Researcher: The target is an AsnC family protein from Macrococcus.

Target sequence: MLMEHTDLEIIRMLKQDSRLTNKEIGEKVHMSGQAVGNRINHLIERGDVSQITIKKGYEDTQYIGVFLNGSFYSQIESLVMEYDEIEEFQKVSARARYILKSHFDKDGLKEFIQLLSKYSRYTVEVVI

Starting minibinder sequence: SIRVYLENGELIAERDGRRYIFPVEGMSDEEEADLTIIAIAIAANPSIVKILGSEYAYEDDDGNVYFKEDKMLDLIARFFN

In silico complex, binder last:
Amino acid sequence: MLMEHTDLEIIRMLKQDSRLTNKEIGEKVHMSGQAVGNRINHLIERGDVSQITIKKGYEDTQYIGVFLNGSFYSQIESLVMEYDEIEEFQKVSARARYILKSHFDKDGLKEFIQLLSKYSRYTVEVVI
Amino acid sequence: SIRVYLENGELIAERDGRRYIFPVEGMSDEEEADLTIIAIAIAANPSIVKILGSEYAYEDDDGNVYFKEDKMLDLIARFFN
């Protein structure tokens, strides 16, 4: 077997809790965070760890901050009206900005922020 | 929550005080939107960082992850095939 006992433990921990840092993993397997990172890199290079799908990572609710690049008020308001996924849309007068509450899936969110970017900068906050 | 924003030419995803930093200077609006989706996915499932490995990113002692500038287009291609 090419895979060490420690390698199996690292893989198990990552499957169990993907938010673990290399430092946190190292504390549990008695290695430095740098050593954990190096070991994970070797596992990936050998093909012992499969590619991860990227279609997950956000769920039902986002809050999108909109920061207009210019006087695109009618354009942004018309865009927002096209999407049933947008539950709420509020103009924030203190910053000449909007706050949107939305429920896009991954593909919908990508489409929307690409269109939005023509008129504004933005922030995205995903409820998890 | 996962919060994604631009700061000083960097696209930053934050979750639980941990930052995932993507250099985006000179990228198109479409590329930034793609990376926003990627940043959300990575912050929601941080094991992706470990799978991508040191070719794409490094992690500091506080758990912050810095993606490599020369890999941003490769990252987009890898995520969206």

The structures and binding effects here are model predictions, so experiments might show something different.

What does D29->H/S47->F do to the binder?

Modeller: Predicted affinity increases, and this mutant becomes the parent sequence. In helix 1, H29 rests against target S117, as the aspartate does. In helix 2, F47 keeps the serine's contact with target L14 but trades packing and backbone hydrogen bonding with S18 for packing against I52. Nearby, binder D16 and P46 lose target R19, and binder I51 replaces K50 against target I40. The ring plausibly suits this nonpolar patch, but neither mutation can take the credit alone.

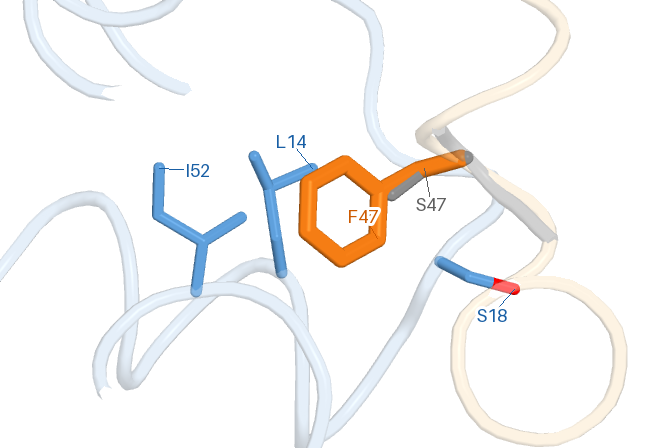
S47->F with target L14, S18 and I52, the old binder laid onto the new pose, with the old side chain gray, the new one orange and target residues blue. Each close-up shows one of several predicted models, with close polar atoms joined by dashes; the text follows the consensus of the predictions, so the two can differ.

Researcher: What about R78->K, in helix 3?

Modeller: It ranks about the same, so the parent sequence stays. The arginine only grazes target I44 and E45, while lysine packs against I44. Both are long and positively charged, which may make them interchangeable here.

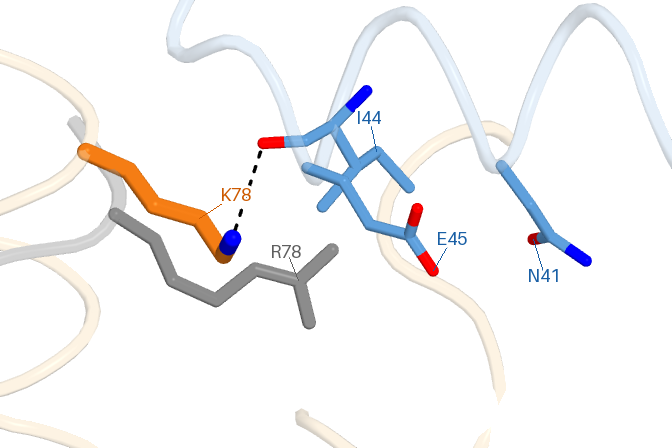
R78->K with target N41, I44 and E45.

Researcher: And A33->Y, in helix 1?

Modeller: Computed binding goes down sharply, and alanine stays. Its methyl group sits against I113 and Q114 on a target helix. The mutant cannot be placed reliably, so its contacts are unknown, but a tyrosine ring probably needs more room than these helices leave.

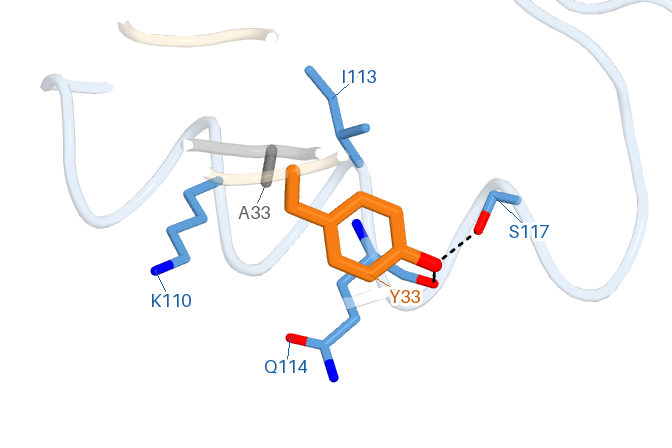
A33->Y with target K110, I113, Q114 and S117.

Researcher: How does I37->M/F47->I fare?

Modeller: The modelled interaction is about as strong as before, and neither mutation is kept. In helix 1, M37 retains the packing against target K106, L109 and K110, though a backbone hydrogen bond to Y58 disappears. Binder I47 holds on to target L14 but loses I52. Both replacements remain hydrophobic, which may explain the tolerance.

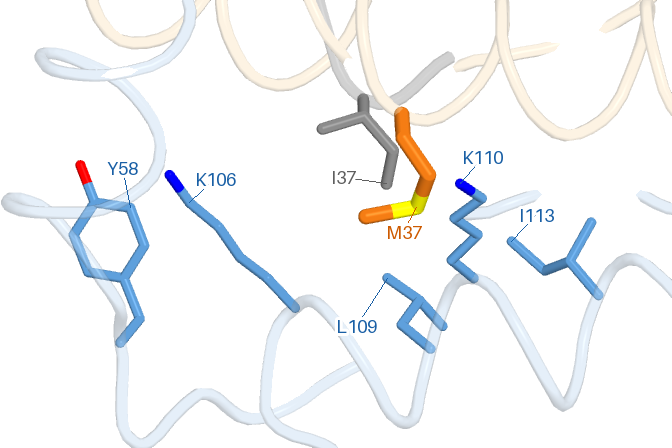
I37->M with target Y58, K106, L109, K110 and I113.

Researcher: What happens with D34->S, in helix 1?

Modeller: This mutant ranks higher and becomes the parent sequence. The salt bridge to target K110 gives way to a hydrogen bond from the serine. Elsewhere, binder L6 gains packing against target Y122, binder E32 hydrogen-bonds to that tyrosine, and binder H29 reaches target K118. A smaller, neutral side chain may let the helix settle more favorably while still giving the lysine a polar partner.

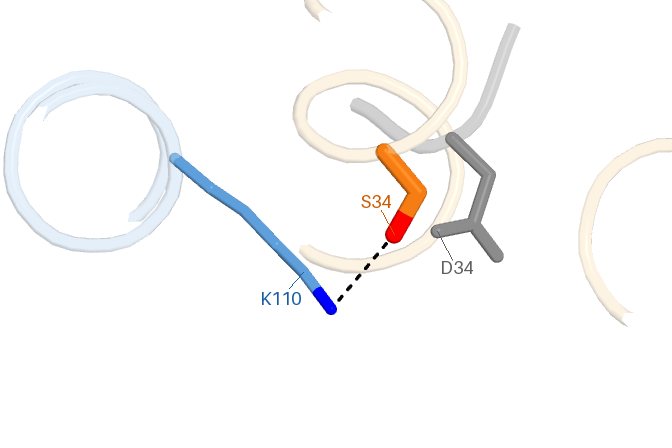
D34->S with target K110.

Researcher: And T36->V, in the same helix?

Modeller: Predicted affinity increases greatly, and V36 joins the parent sequence. Threonine packs against target I113 and hydrogen-bonds to Y122, whereas valine simply packs against Y122. The two have nearly the same shape, with a methyl replacing the hydroxyl. Burying a hydroxyl costs its interactions with water, so a nonpolar group may suit this spot better, especially as binder E32 already offers the tyrosine a hydrogen bond.

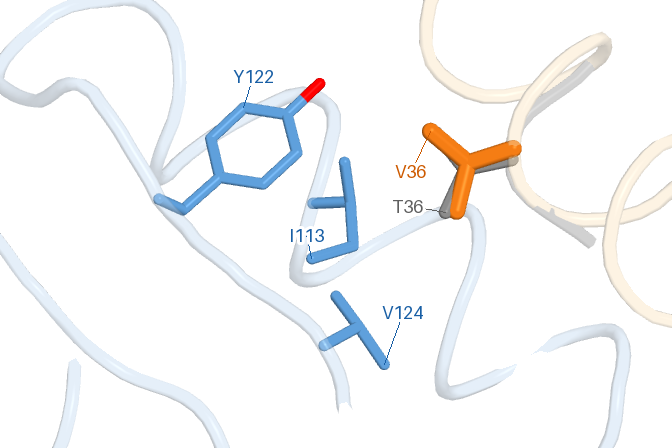
T36->V with target I113, Y122 and V124.

Researcher: What comes of L6->Q/N45->E?

Modeller: Computed binding hardly moves, so the parent sequence stands. In strand 1, Q6 replaces leucine's packing against target Y122 with a hydrogen bond. In the loop before helix 2, E45 lies against target K15, which the asparagine only brushes.

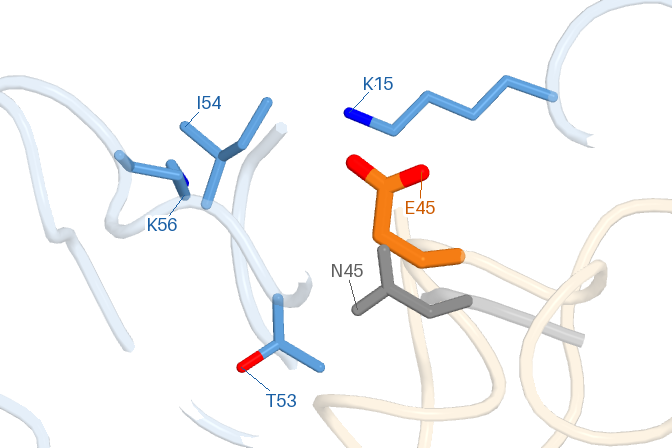
N45->E with target K15, T53, I54 and K56.

Researcher: What does I37->F do?

Modeller: The modelled interaction gets much weaker, and the mutation is dropped. Isoleucine spans target K106, L109 and K110, but phenylalanine keeps only K106. A new salt bridge from binder E30 to target K110 does not compensate, nor do contacts from binder F79 and F80 to target K106. Since flexible methionine is tolerated in the earlier double mutant, the likely problem is the ring's rigid bulk.

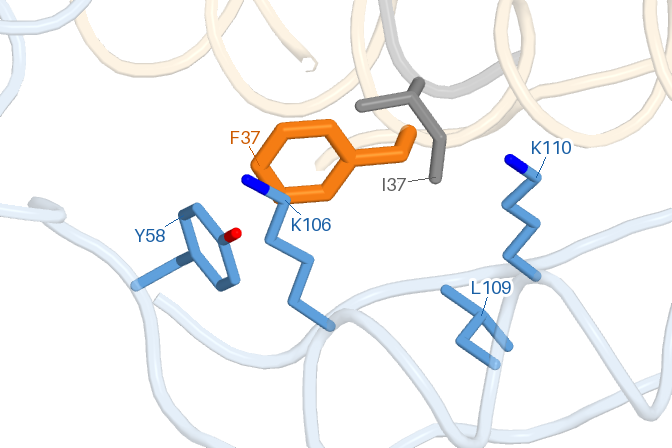
I37->F with target Y58, K106, L109 and K110.

Researcher: How about N45->E alone?

Modeller: It ranks level with the parent sequence and is not kept. Both side chains merely skim target K15, so the added negative charge apparently finds no firm partner. Binder Y5, I51 and R78 pick up packing against target T123, I40 and I44, respectively, without evident benefit.

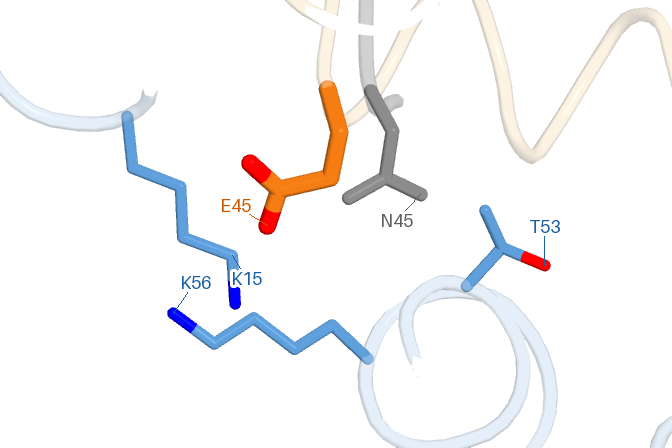
N45->E with target K15, T53 and K56.

Researcher: And S54->D, in a binder loop?

Modeller: Predicted affinity is essentially unchanged, so serine stays. Neither residue makes lasting contact with the target, which probably explains the indifference. Binder I51 and R78 again gain contact with target I40 and I44.

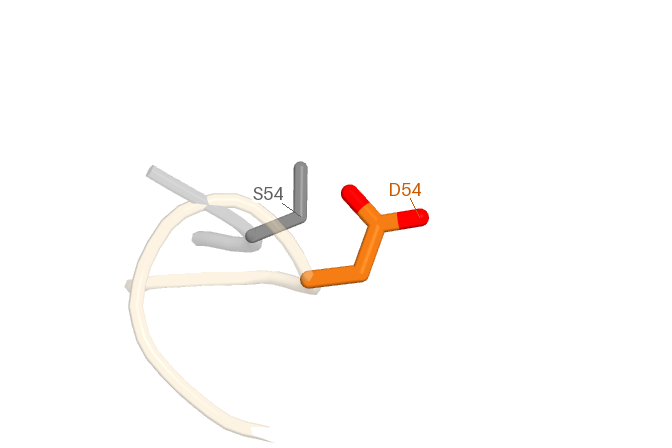
S54->D, with no target residue near enough to draw.

Researcher: What is the result of V4->I/I48->L?

Modeller: Computed binding holds steady, and neither mutation carries forward. Position 4, in strand 1, keeps its backbone pairing with target V124, and the larger isoleucine adds packing there. In helix 2, I48 rests on target T53, whereas L48 makes only glancing contact with V49.

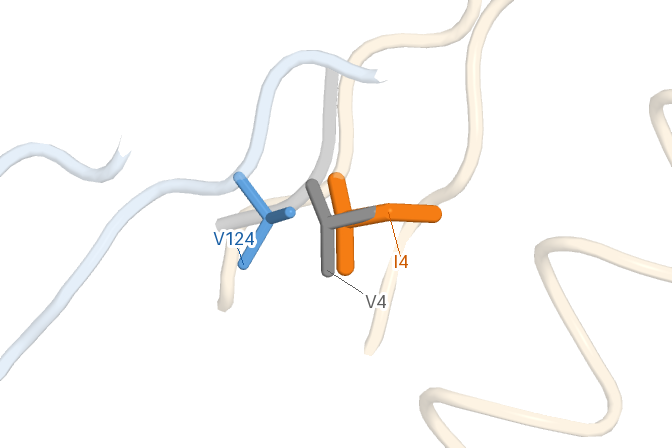
V4->I with target V124.

Researcher: And I48->L/D62->N?

Modeller: The ranking is much the same, leaving the parent sequence in place. Leucine packs against target V49 instead of T53, perhaps an even exchange. Binder position 62 lies in a loop and has no consistent target partner with either side chain.

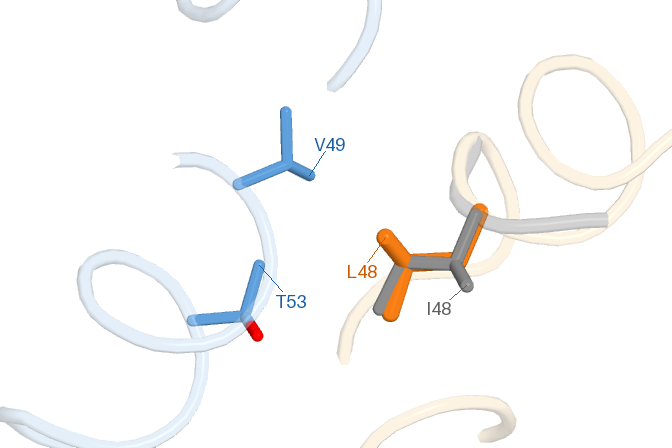
I48->L with target V49 and T53.

Researcher: What does I48->L do by itself?

Modeller: The modelled interaction is similar in strength, so isoleucine remains. Here leucine touches both target V49 and T53, and binder F79 gains target S50. This surface seems to accept either branching pattern.

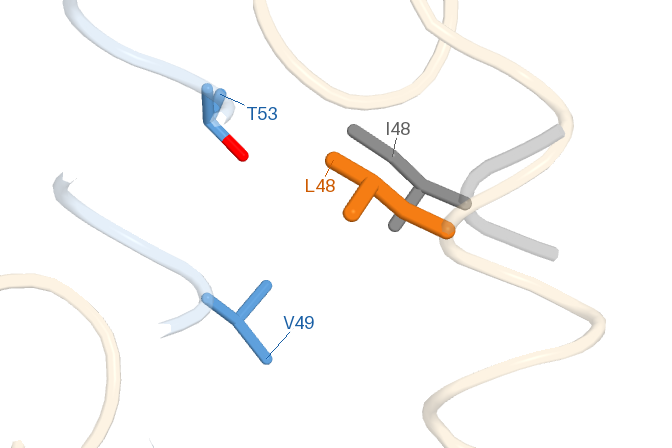
I48->L beside target V49 and T53.

Researcher: How does F47->L compare?

Modeller: Predicted affinity stays about level, and phenylalanine is retained. In the current parent sequence, F47 lies against target I11, L14 and K15, while leucine keeps I11 and L14. Together with the earlier isoleucine mutant, this suggests that a hydrophobic side chain at target L14 need not be aromatic.

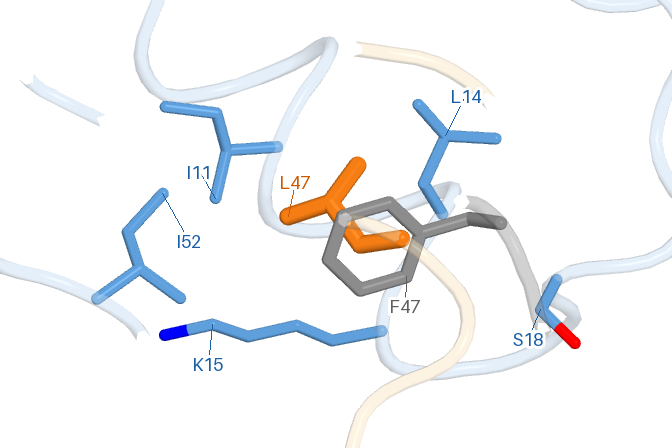
F47->L with target I11, L14, K15, S18 and I52.

Researcher: What about V4->I/N45->E?

Modeller: This mutant ranks alongside the parent sequence and is set aside. Binder I4 adds packing to its backbone pairing with target V124, and position 45 moves from a faint contact with target K15 to packing against T53. Binder I51 gains target L14 and I40, and binder R78 gains I44. The contacts do not explain why these additions bring no advantage.

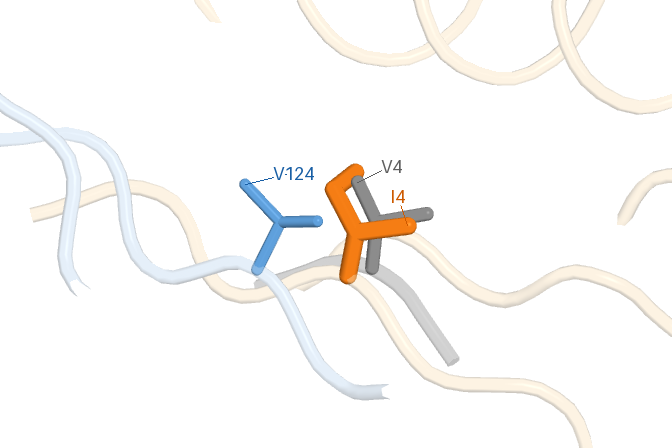
V4->I beside target V124.

Researcher: And V4->I on its own?

Modeller: Computed binding shows no real change, so valine stays. Backbone hydrogen bonding to target V124 persists, again with extra packing. Both residues suit a strand, and the backbone pairing probably matters more than the added carbon.

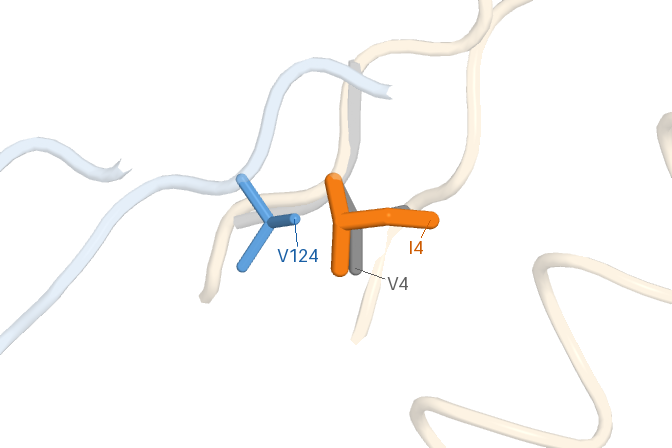
Close-up of V4->I with target V124.

Researcher: What does L6->Q do alone?

Modeller: Predicted affinity is about the same, and leucine is kept. Packing against target Y122 again becomes a hydrogen bond, while binder I51 and R78 gain target I40 and I44. Tyrosine offers both a ring and a hydroxyl, so either kind of partner may serve here.

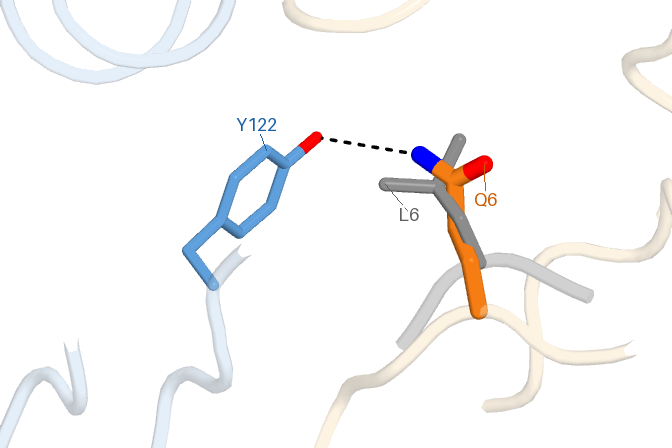
L6->Q with target Y122.

Researcher: Which design is best overall?

Modeller: The one carrying D29->H/D34->S/T36->V/S47->F. It ranks far higher than the start, and its interface is predicted with confidence.

Final sequence: SIRVYLENGELIAERDGRRYIFPVEGMSHEEEASLVIIAIAIAANPFIVKILGSEYAYEDDDGNVYFKEDKMLDLIARFFN

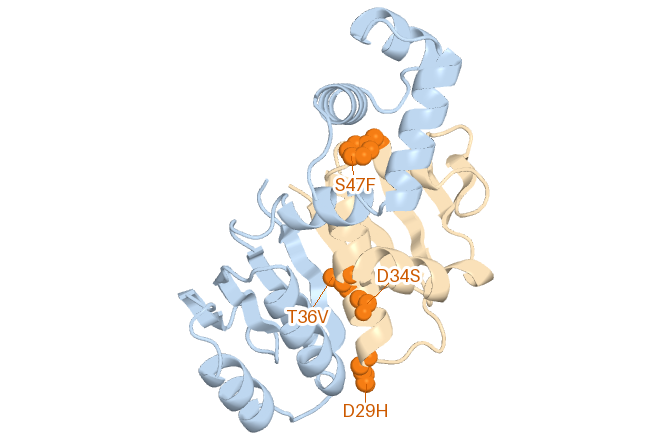
The whole final complex, with the target pale blue, the binder pale orange and side chains that differ from the start as orange spheres.

Researcher: So what does this target want from a binder?

Modeller: The predictions favor a strand that pairs with the target's own, joining the backbones of binder I2 and V4 to target V126 and V124, beside a closely fitted helix 1. That helix shows the clearest preferences: small alanine at 33 against target I113 and Q114, serine over aspartate at 34 facing K110, and nonpolar valine over threonine at 36 against Y122. Binder position 37 favors isoleucine, or perhaps methionine, across target K106, L109 and K110. Binder I40 adds packing against target Y58 and V126, while binder H29 and E32 hydrogen-bond to target S117 and Y122.

On helix 2, the predictions accept several hydrophobic side chains at 47, against target L14, and either isoleucine or leucine at 48. The mutations at binder positions 4, 6, 45, 54, 62 and 78 make little difference, even when they add contacts. What the predictions most clearly disfavor is a bulky aromatic ring at binder position 33 or 37, where the helices appear to leave little room.